User: The target is an excisionase family DNA binding domain-containing protein from Sphingomonadaceae.

Target sequence: MRKRQRKSSTVGNSDAAAIRPLCVTINEAADMLSLGRTSIYQLIAEGALVAIKIGTCTRVTTASLDQFTEQLASRQA

Starting binder: SNMFAAYIDGLQAAQASPDPIKGVENMIKSIKKQIKENEKKGSKEAKRRVRSGKIMLKLTKKLLARLKAEAANQ

Predicted starting complex, target first:
């Protein structure tokens, strides 16, 4: 039987799913921005997104993603 | 420095203008023109500007679609 979300048996009110991770995968960042993976690497190379390397894994910080998307979506200046 | 900062400043100004849809449409035209001009150049900097411009073009087109959908629902 598969769990539909990551949930321990002790927490029932606010699920752990409400906790944002510190970083996401390149694929997750691409999905969030509706861009391809190559575009995410370009945004990292230009400094618009911040990446962390853990061994061979490259992850994008959620703080930089939130900042970038907020700047793009600002309606009221 | 950060070339995306200049693109974002322009987008924010366009969205704050009296006609945000027209402003964002004009930005799309400007980005396309800059891409074409840089594609004619062979320098490393010009190639970097083409890649960055294509990313901003895609994001700006998505923003335009959202603005048009919002206008249709008001």
């Amino acid at each position: 039987m598969r769990k539909r979300q990551r949930k321990s048996s002790t927490v029932g009110n606010s699920d752990a799913a409400a906790i944002r991770p510190l970083c996401v995968t390149i694929n997750e960042a691409a999905d969030m921005l509706s861009l391809g993976r190559t575009s995410i690497y370009q945004l990292i190379a230009e400094g618009a997104l911040v990446a962390i390397k853990i061994g061979t894994c490259t992850r994008v910080t959620t703080a930089s993603l939130d900042q970038f998307t907020e700047q793009l979506a600002s309606r009221q200046a | 420095s950060n070339m995306f900062a200049a693109y974002i400043d322009g987008l924010q100004a366009a969205q704050a203008s009296p006609d945000p849809i027209k402003g964002v449409e004009n930005m799309i035209k400007s980005i396309k023109k800059q891409i074409k001009e840089n594609e004619k150049k062979g320098s490393k900097e010009a190639k970097r500007r083409v890649r960055s411009g294509k990313i901003m073009l895609k994001l700006t087109k998505k923003l335009l679609a959202r603005l048009k959908a919002e206008a249709a629902n008001q």

All structures here are computed rather than measured, as is every gain, loss or lack of change in binding.

What does F4H do? The binder's Phe4, in helix 1, rests against the target's Leu43, Glu46 and Ala48.

Expert: This design is expected to be a much weaker binder, so the starting sequence remains the parent. No reliable bound arrangement emerges. Histidine is smaller and more polar, and probably covers the nonpolar Leu43 and Ala48 poorly.

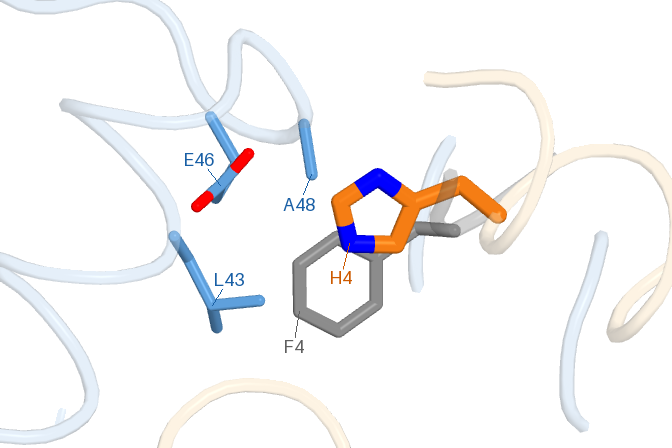
F4H, overlaid on the parent's pose near Leu43, Glu46 and Ala48, with the old side chain gray, the new one orange and target residues blue. Each close-up shows one of several predicted models, with close polar atoms joined by dashes; the text counts only contacts that most of the models share.

User: What about L63Q? Leu63, in binder helix 3, only grazes the target's Leu72.

Expert: The design is expected to be a stronger binder and becomes the parent. Gln63 settles against Leu72, and the binder's Lys62 gains a hydrogen bond to the target's Ser34. Glutamine may suit a partly exposed site, where its carbons can touch leucine while its amide stays in water.

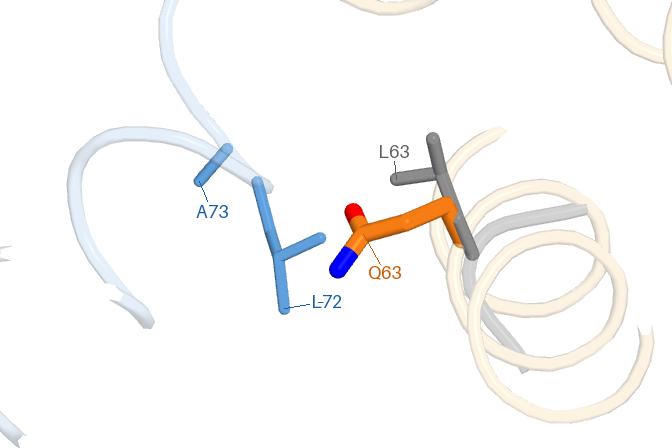
L63Q beside the target's Leu72 and Ala73.

User: Ala69, also in helix 3, has no consistent contact with the target. How does A69R fare?

Expert: It is expected to give a stronger binder and is carried forward. Arg69 makes no lasting contact either, but the binder's Arg66 now leans on the target's Ala73. Any benefit is probably indirect.

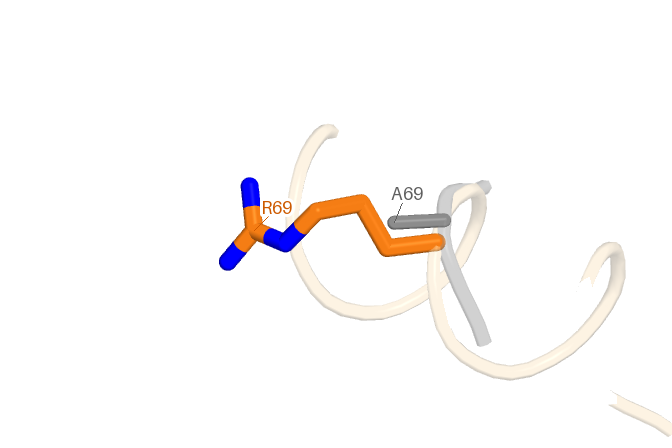
A69R, with no target residue close enough to draw.

User: And Q12T? Gln12, in helix 1, hydrogen-bonds to the backbone of the target's Gln71 and lies against Ser74 and Gln76.

Expert: A much weaker binder is expected, and the parent stays. The complex cannot be modelled with confidence. Threonine is probably too short to reach that backbone, and its branching near the main chain is less favorable in a helix.

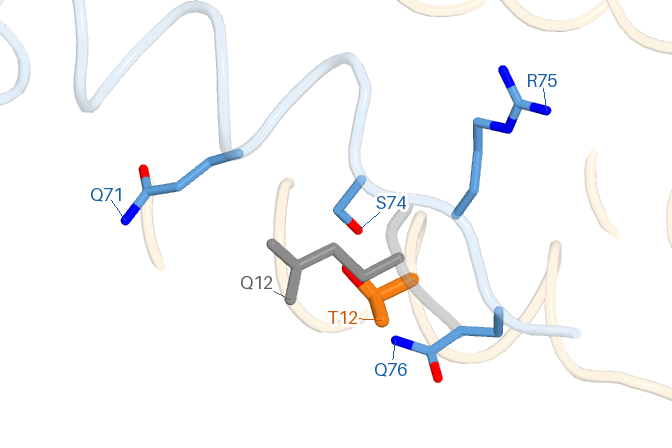
Q12T with the target's Gln71, Ser74, Arg75 and Gln76.

User: Arg51, in helix 3, donates a hydrogen bond to the target's Gln42. What happens with R51Y?

Expert: This is expected to be a weaker binder, so Arg51 stays. Tyrosine touches the target's Thr38 and Gln42 and hydrogen-bonds to the backbone of Ser39. However, the bond to Gln42 goes, and the binder's Phe4 loses contact with Ala48. The rigid ring may shift the binder enough to cost more than its new contacts provide.

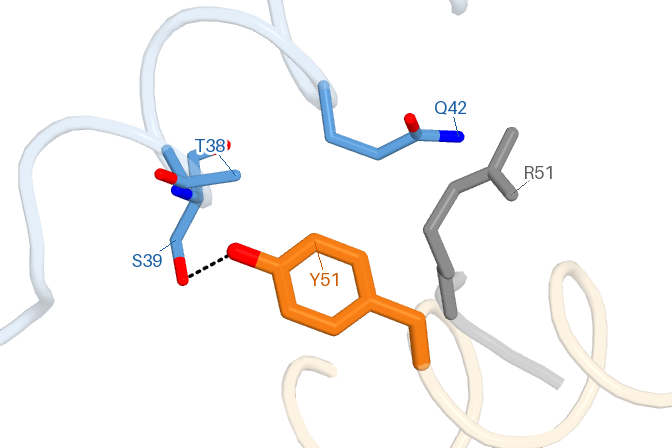
R51Y near the target's Thr38, Ser39 and Gln42.

User: What does I8R do? Ile8, in helix 1, sits against the target's Gln71 and Leu72.

Expert: The design is expected to be a far weaker binder and is set aside. It has no dependable docked position. A long, charged side chain probably fits badly where a compact hydrophobic one covers Leu72, since burying a charge means stripping away its water.

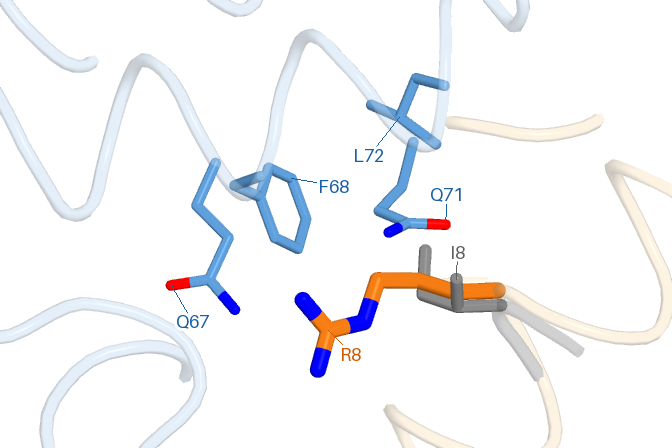
I8R with the target's Gln67, Phe68, Gln71 and Leu72.

User: Pro20, in helix 2, just brushes the target's Arg75. How about P20T?

Expert: The expectation is a much weaker binder, with no trustworthy placement on the target, so proline stays. Such a faint contact does not explain the loss. Proline restricts the backbone and may help set how the binder's helices fit together.

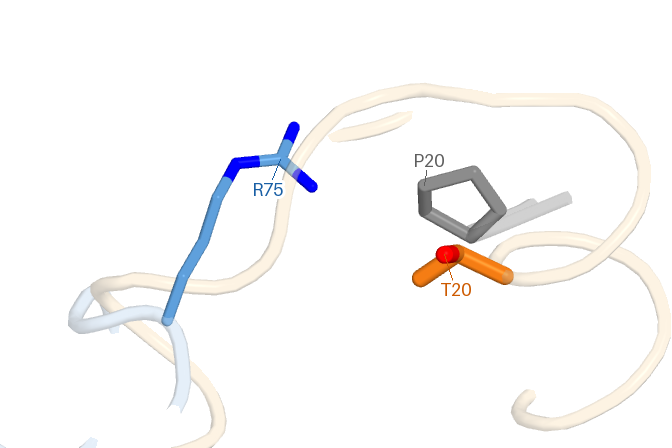
P20T, overlaid on the parent's pose near the target's Arg75.

User: What does F4L do at the binder's contact with Leu43, Glu46 and Ala48?

Expert: It is expected to make a much weaker binder and is dropped. As with histidine, no convincing complex forms in the prediction. Leucine is nonpolar, so hydrophobicity alone seems insufficient, and the size and flat face of the phenyl ring probably matter.

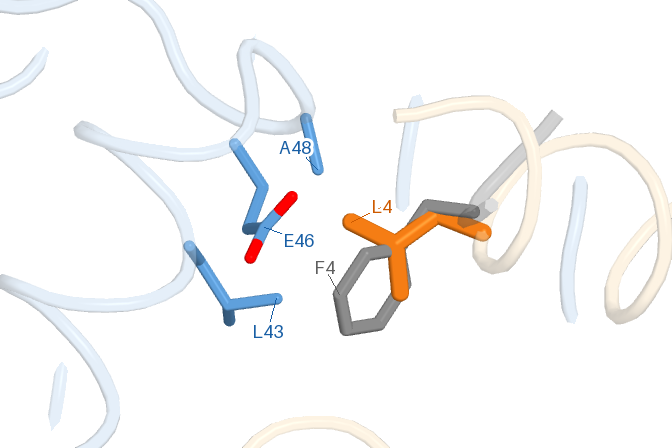
F4L, overlaid on the parent's pose near the target's Leu43, Glu46 and Ala48.

User: Ser1, at the binder's N-terminus, hydrogen-bonds through its backbone to the target's Glu46. What about S1Y?

Expert: This design is expected to be a weaker binder, leaving the parent unchanged. Tyr1 finds no stable contact. The binder's Ile8 gains the target's Phe68, but its Ser52 loses a hydrogen bond to Glu46 and its Arg66 leaves Ala73. The bulky ring may disturb the polar contacts around Glu46.

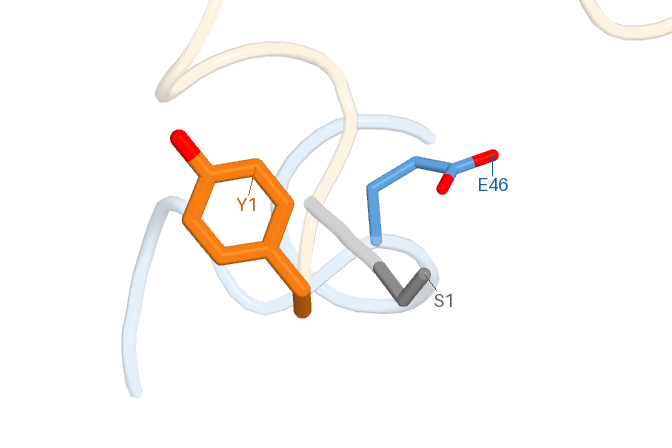
S1Y beside the target's Glu46.

User: Ala16, in helix 1, lies against the target's Arg75. What comes of A16G?

Expert: A stronger binder is expected, and this becomes the parent. Gly16 only skims Arg75 and Gln76. The binder's Ile8 picks up the target's Phe68, while its Ser52 loses the hydrogen bond to Glu46. These contacts do not clearly explain the gain, though removing the methyl group may give the target's C-terminal tail more room.

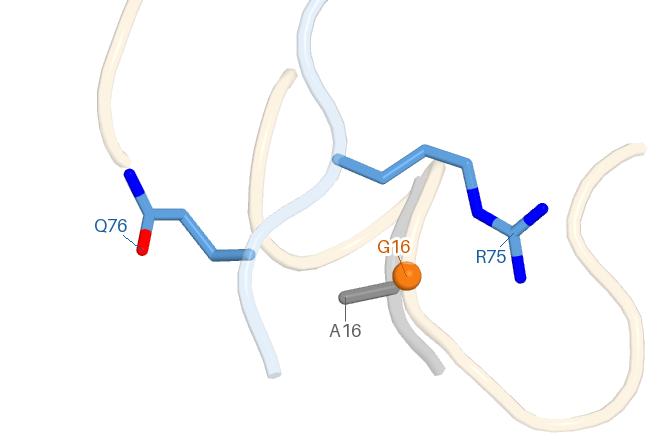
A16G near the target's Arg75 and Gln76.

User: And G10Q? Gly10, in helix 1, makes no regular contact with the target.

Expert: The design is expected to be a stronger binder and takes over as parent. Gln10 also stays clear of the target. The binder's Ile8 trades Phe68 for Leu72, and its Lys58 loses a hydrogen bond to the backbone of the target's Ser34. Glutamine favors a helix much more than glycine does, so it may steady the one carrying Phe4, Ile8 and Gln12.

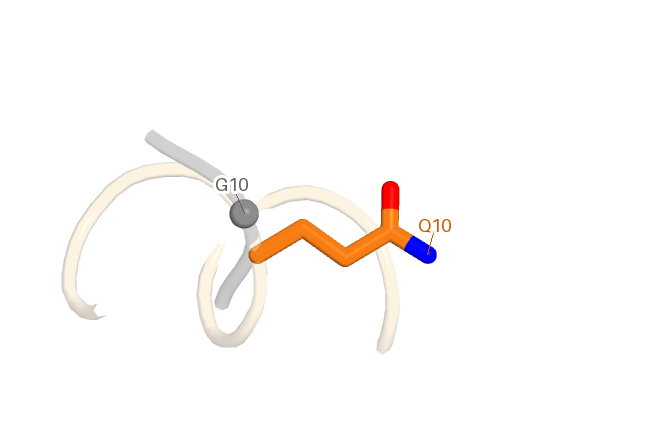
G10Q, with no target residue near enough to show.

User: Phe4 rests on the target's Leu43, Glu46 and Ala48 in this parent too. How does F4I compare?

Expert: It is expected to yield a weaker binder, so Phe4 remains. Isoleucine touches the same residues, but the binder's Ile8 moves from Leu72 to Phe68, and its Arg48 no longer lies against Glu46. Taken with histidine and leucine, this suggests that smaller side chains fill the site less well than phenylalanine.

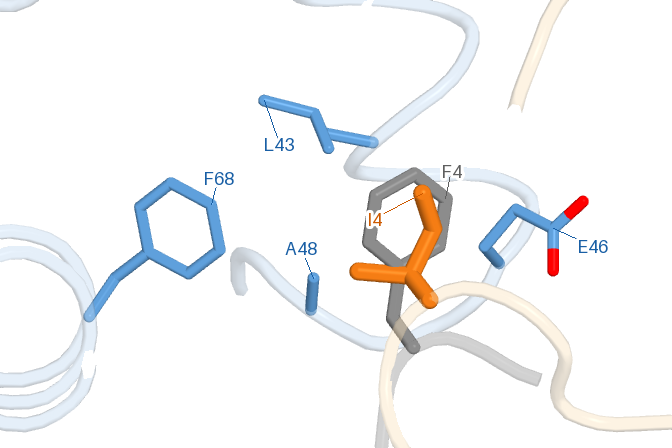
F4I with the target's Leu43, Glu46, Ala48 and Phe68.

User: The binder's Gln63 sits against the target's Leu72. What does Q63M do?

Expert: This is expected to be a much weaker binder and is not kept. Methionine still touches Leu72, so the contacts offer no explanation. Glutamine outperforms both leucine and methionine here, which suggests that the position benefits from a polar tip.

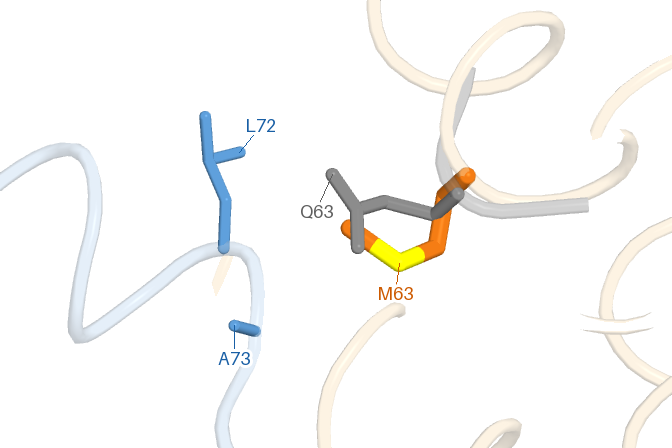
Q63M beside the target's Leu72 and Ala73.

User: Leu11, in helix 1, also contacts the target's Leu72. What about L11F?

Expert: A far weaker binder is expected, so Leu11 stays. The ring still meets Leu72, but the binder's Ile8 shifts from there to Phe68. Its Gln12 also loses contact with Ser74 and a backbone-to-backbone hydrogen bond with the target's Gln76. The larger side chain probably crowds the site and displaces helix 1.

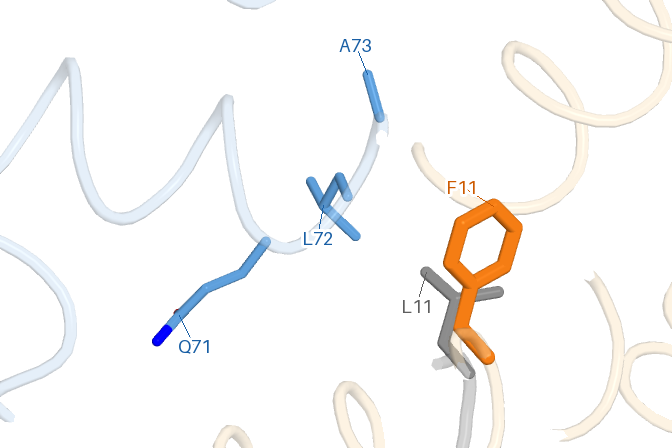
L11F with the target's Gln71, Leu72 and Ala73.

User: How does A13G fare? Ala13, in helix 1, has only a glancing contact with the target's Gln76.

Expert: The design is expected to be a comparable binder, and the parent is retained. Gly13 is similarly marginal to Gln76, so the methyl group seems to contribute little.

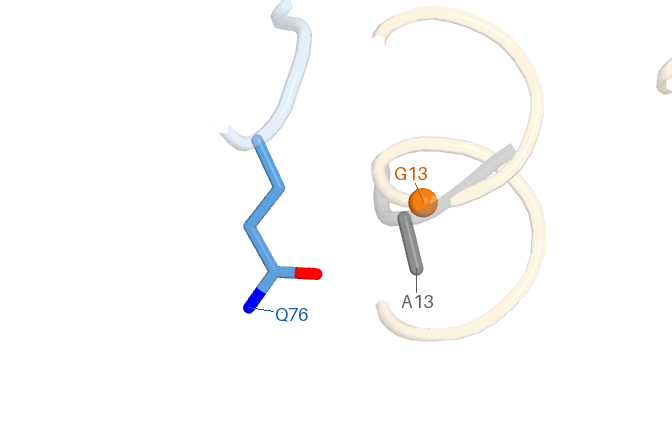
A13G near the target's Gln76.

User: Met3, in helix 1, hardly reaches the target's Glu46. What does M3S do?

Expert: It is expected to produce a weaker binder and is not adopted. Ser3 forms a hydrogen bond to Glu46, but an exposed bond competes with water and may be worth little. Serine also favors a helix less than methionine does.

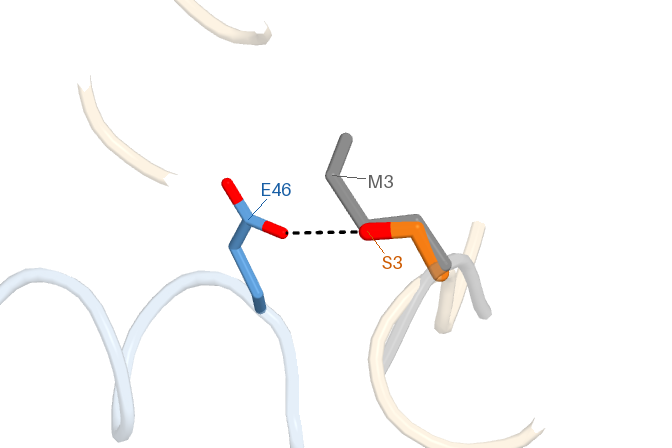
M3S beside the target's Glu46.

User: Which design is best overall?

Expert: The one carrying G10Q+A16G+L63Q+A69R. It is expected to be a much stronger binder than the starting sequence, and its interface is predicted with confidence.

Its sequence is: SNMFAAYIDQLQAAQGSPDPIKGVENMIKSIKKQIKENEKKGSKEAKRRVRSGKIMLKLTKKQLARLKREAANQ

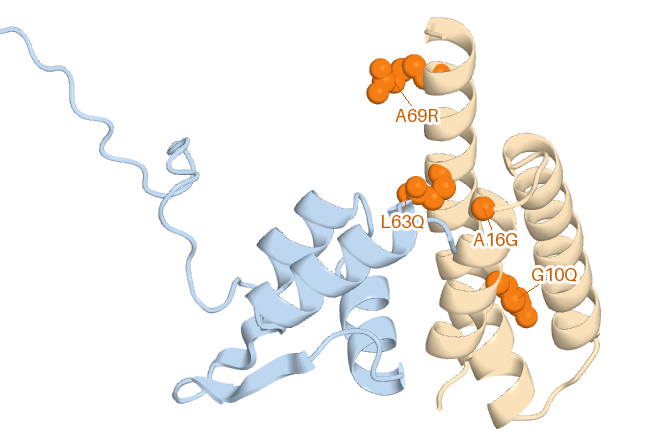
The final complex, with the target pale blue, the binder pale orange and side chains that differ from the start as orange spheres.

User: What does this target want from a binder?

Expert: The predictions favor a closely fitted hydrophobic center, supplied by binder helices 1 and 3. Phe4 provides a large aromatic ring for the target's Leu43, Glu46 and Ala48, while the aliphatic Ile8 and Leu11 cover Leu72. The binder's Ile55 contacts Ser39, Gln42 and Leu43, and its Leu59 contacts Leu35, Phe68 and Leu72, though neither position is varied here.

Around that center, the models favor long polar side chains. The binder's Gln12 and Gln15 hydrogen-bond to the target's backbone at Gln71, Leu72 and Ser74, and its Gln63 borders Leu72. Its Arg48 forms a salt bridge with Glu46, Arg51 and Ser52 bond to Gln42, and Lys62 bonds to Ser34. Of these, only positions 12, 51 and 63 are tested. At or beyond the edge of the interface, the binder is predicted to do better with Gln10, Gly16 and Arg69, and with Ser1, Met3 and Pro20 retained.

The predictions argue against a smaller residue at binder position 4, a charge at 8, an aromatic ring at 11 or 51, a short branched side chain at 12, and a nonpolar one at 63.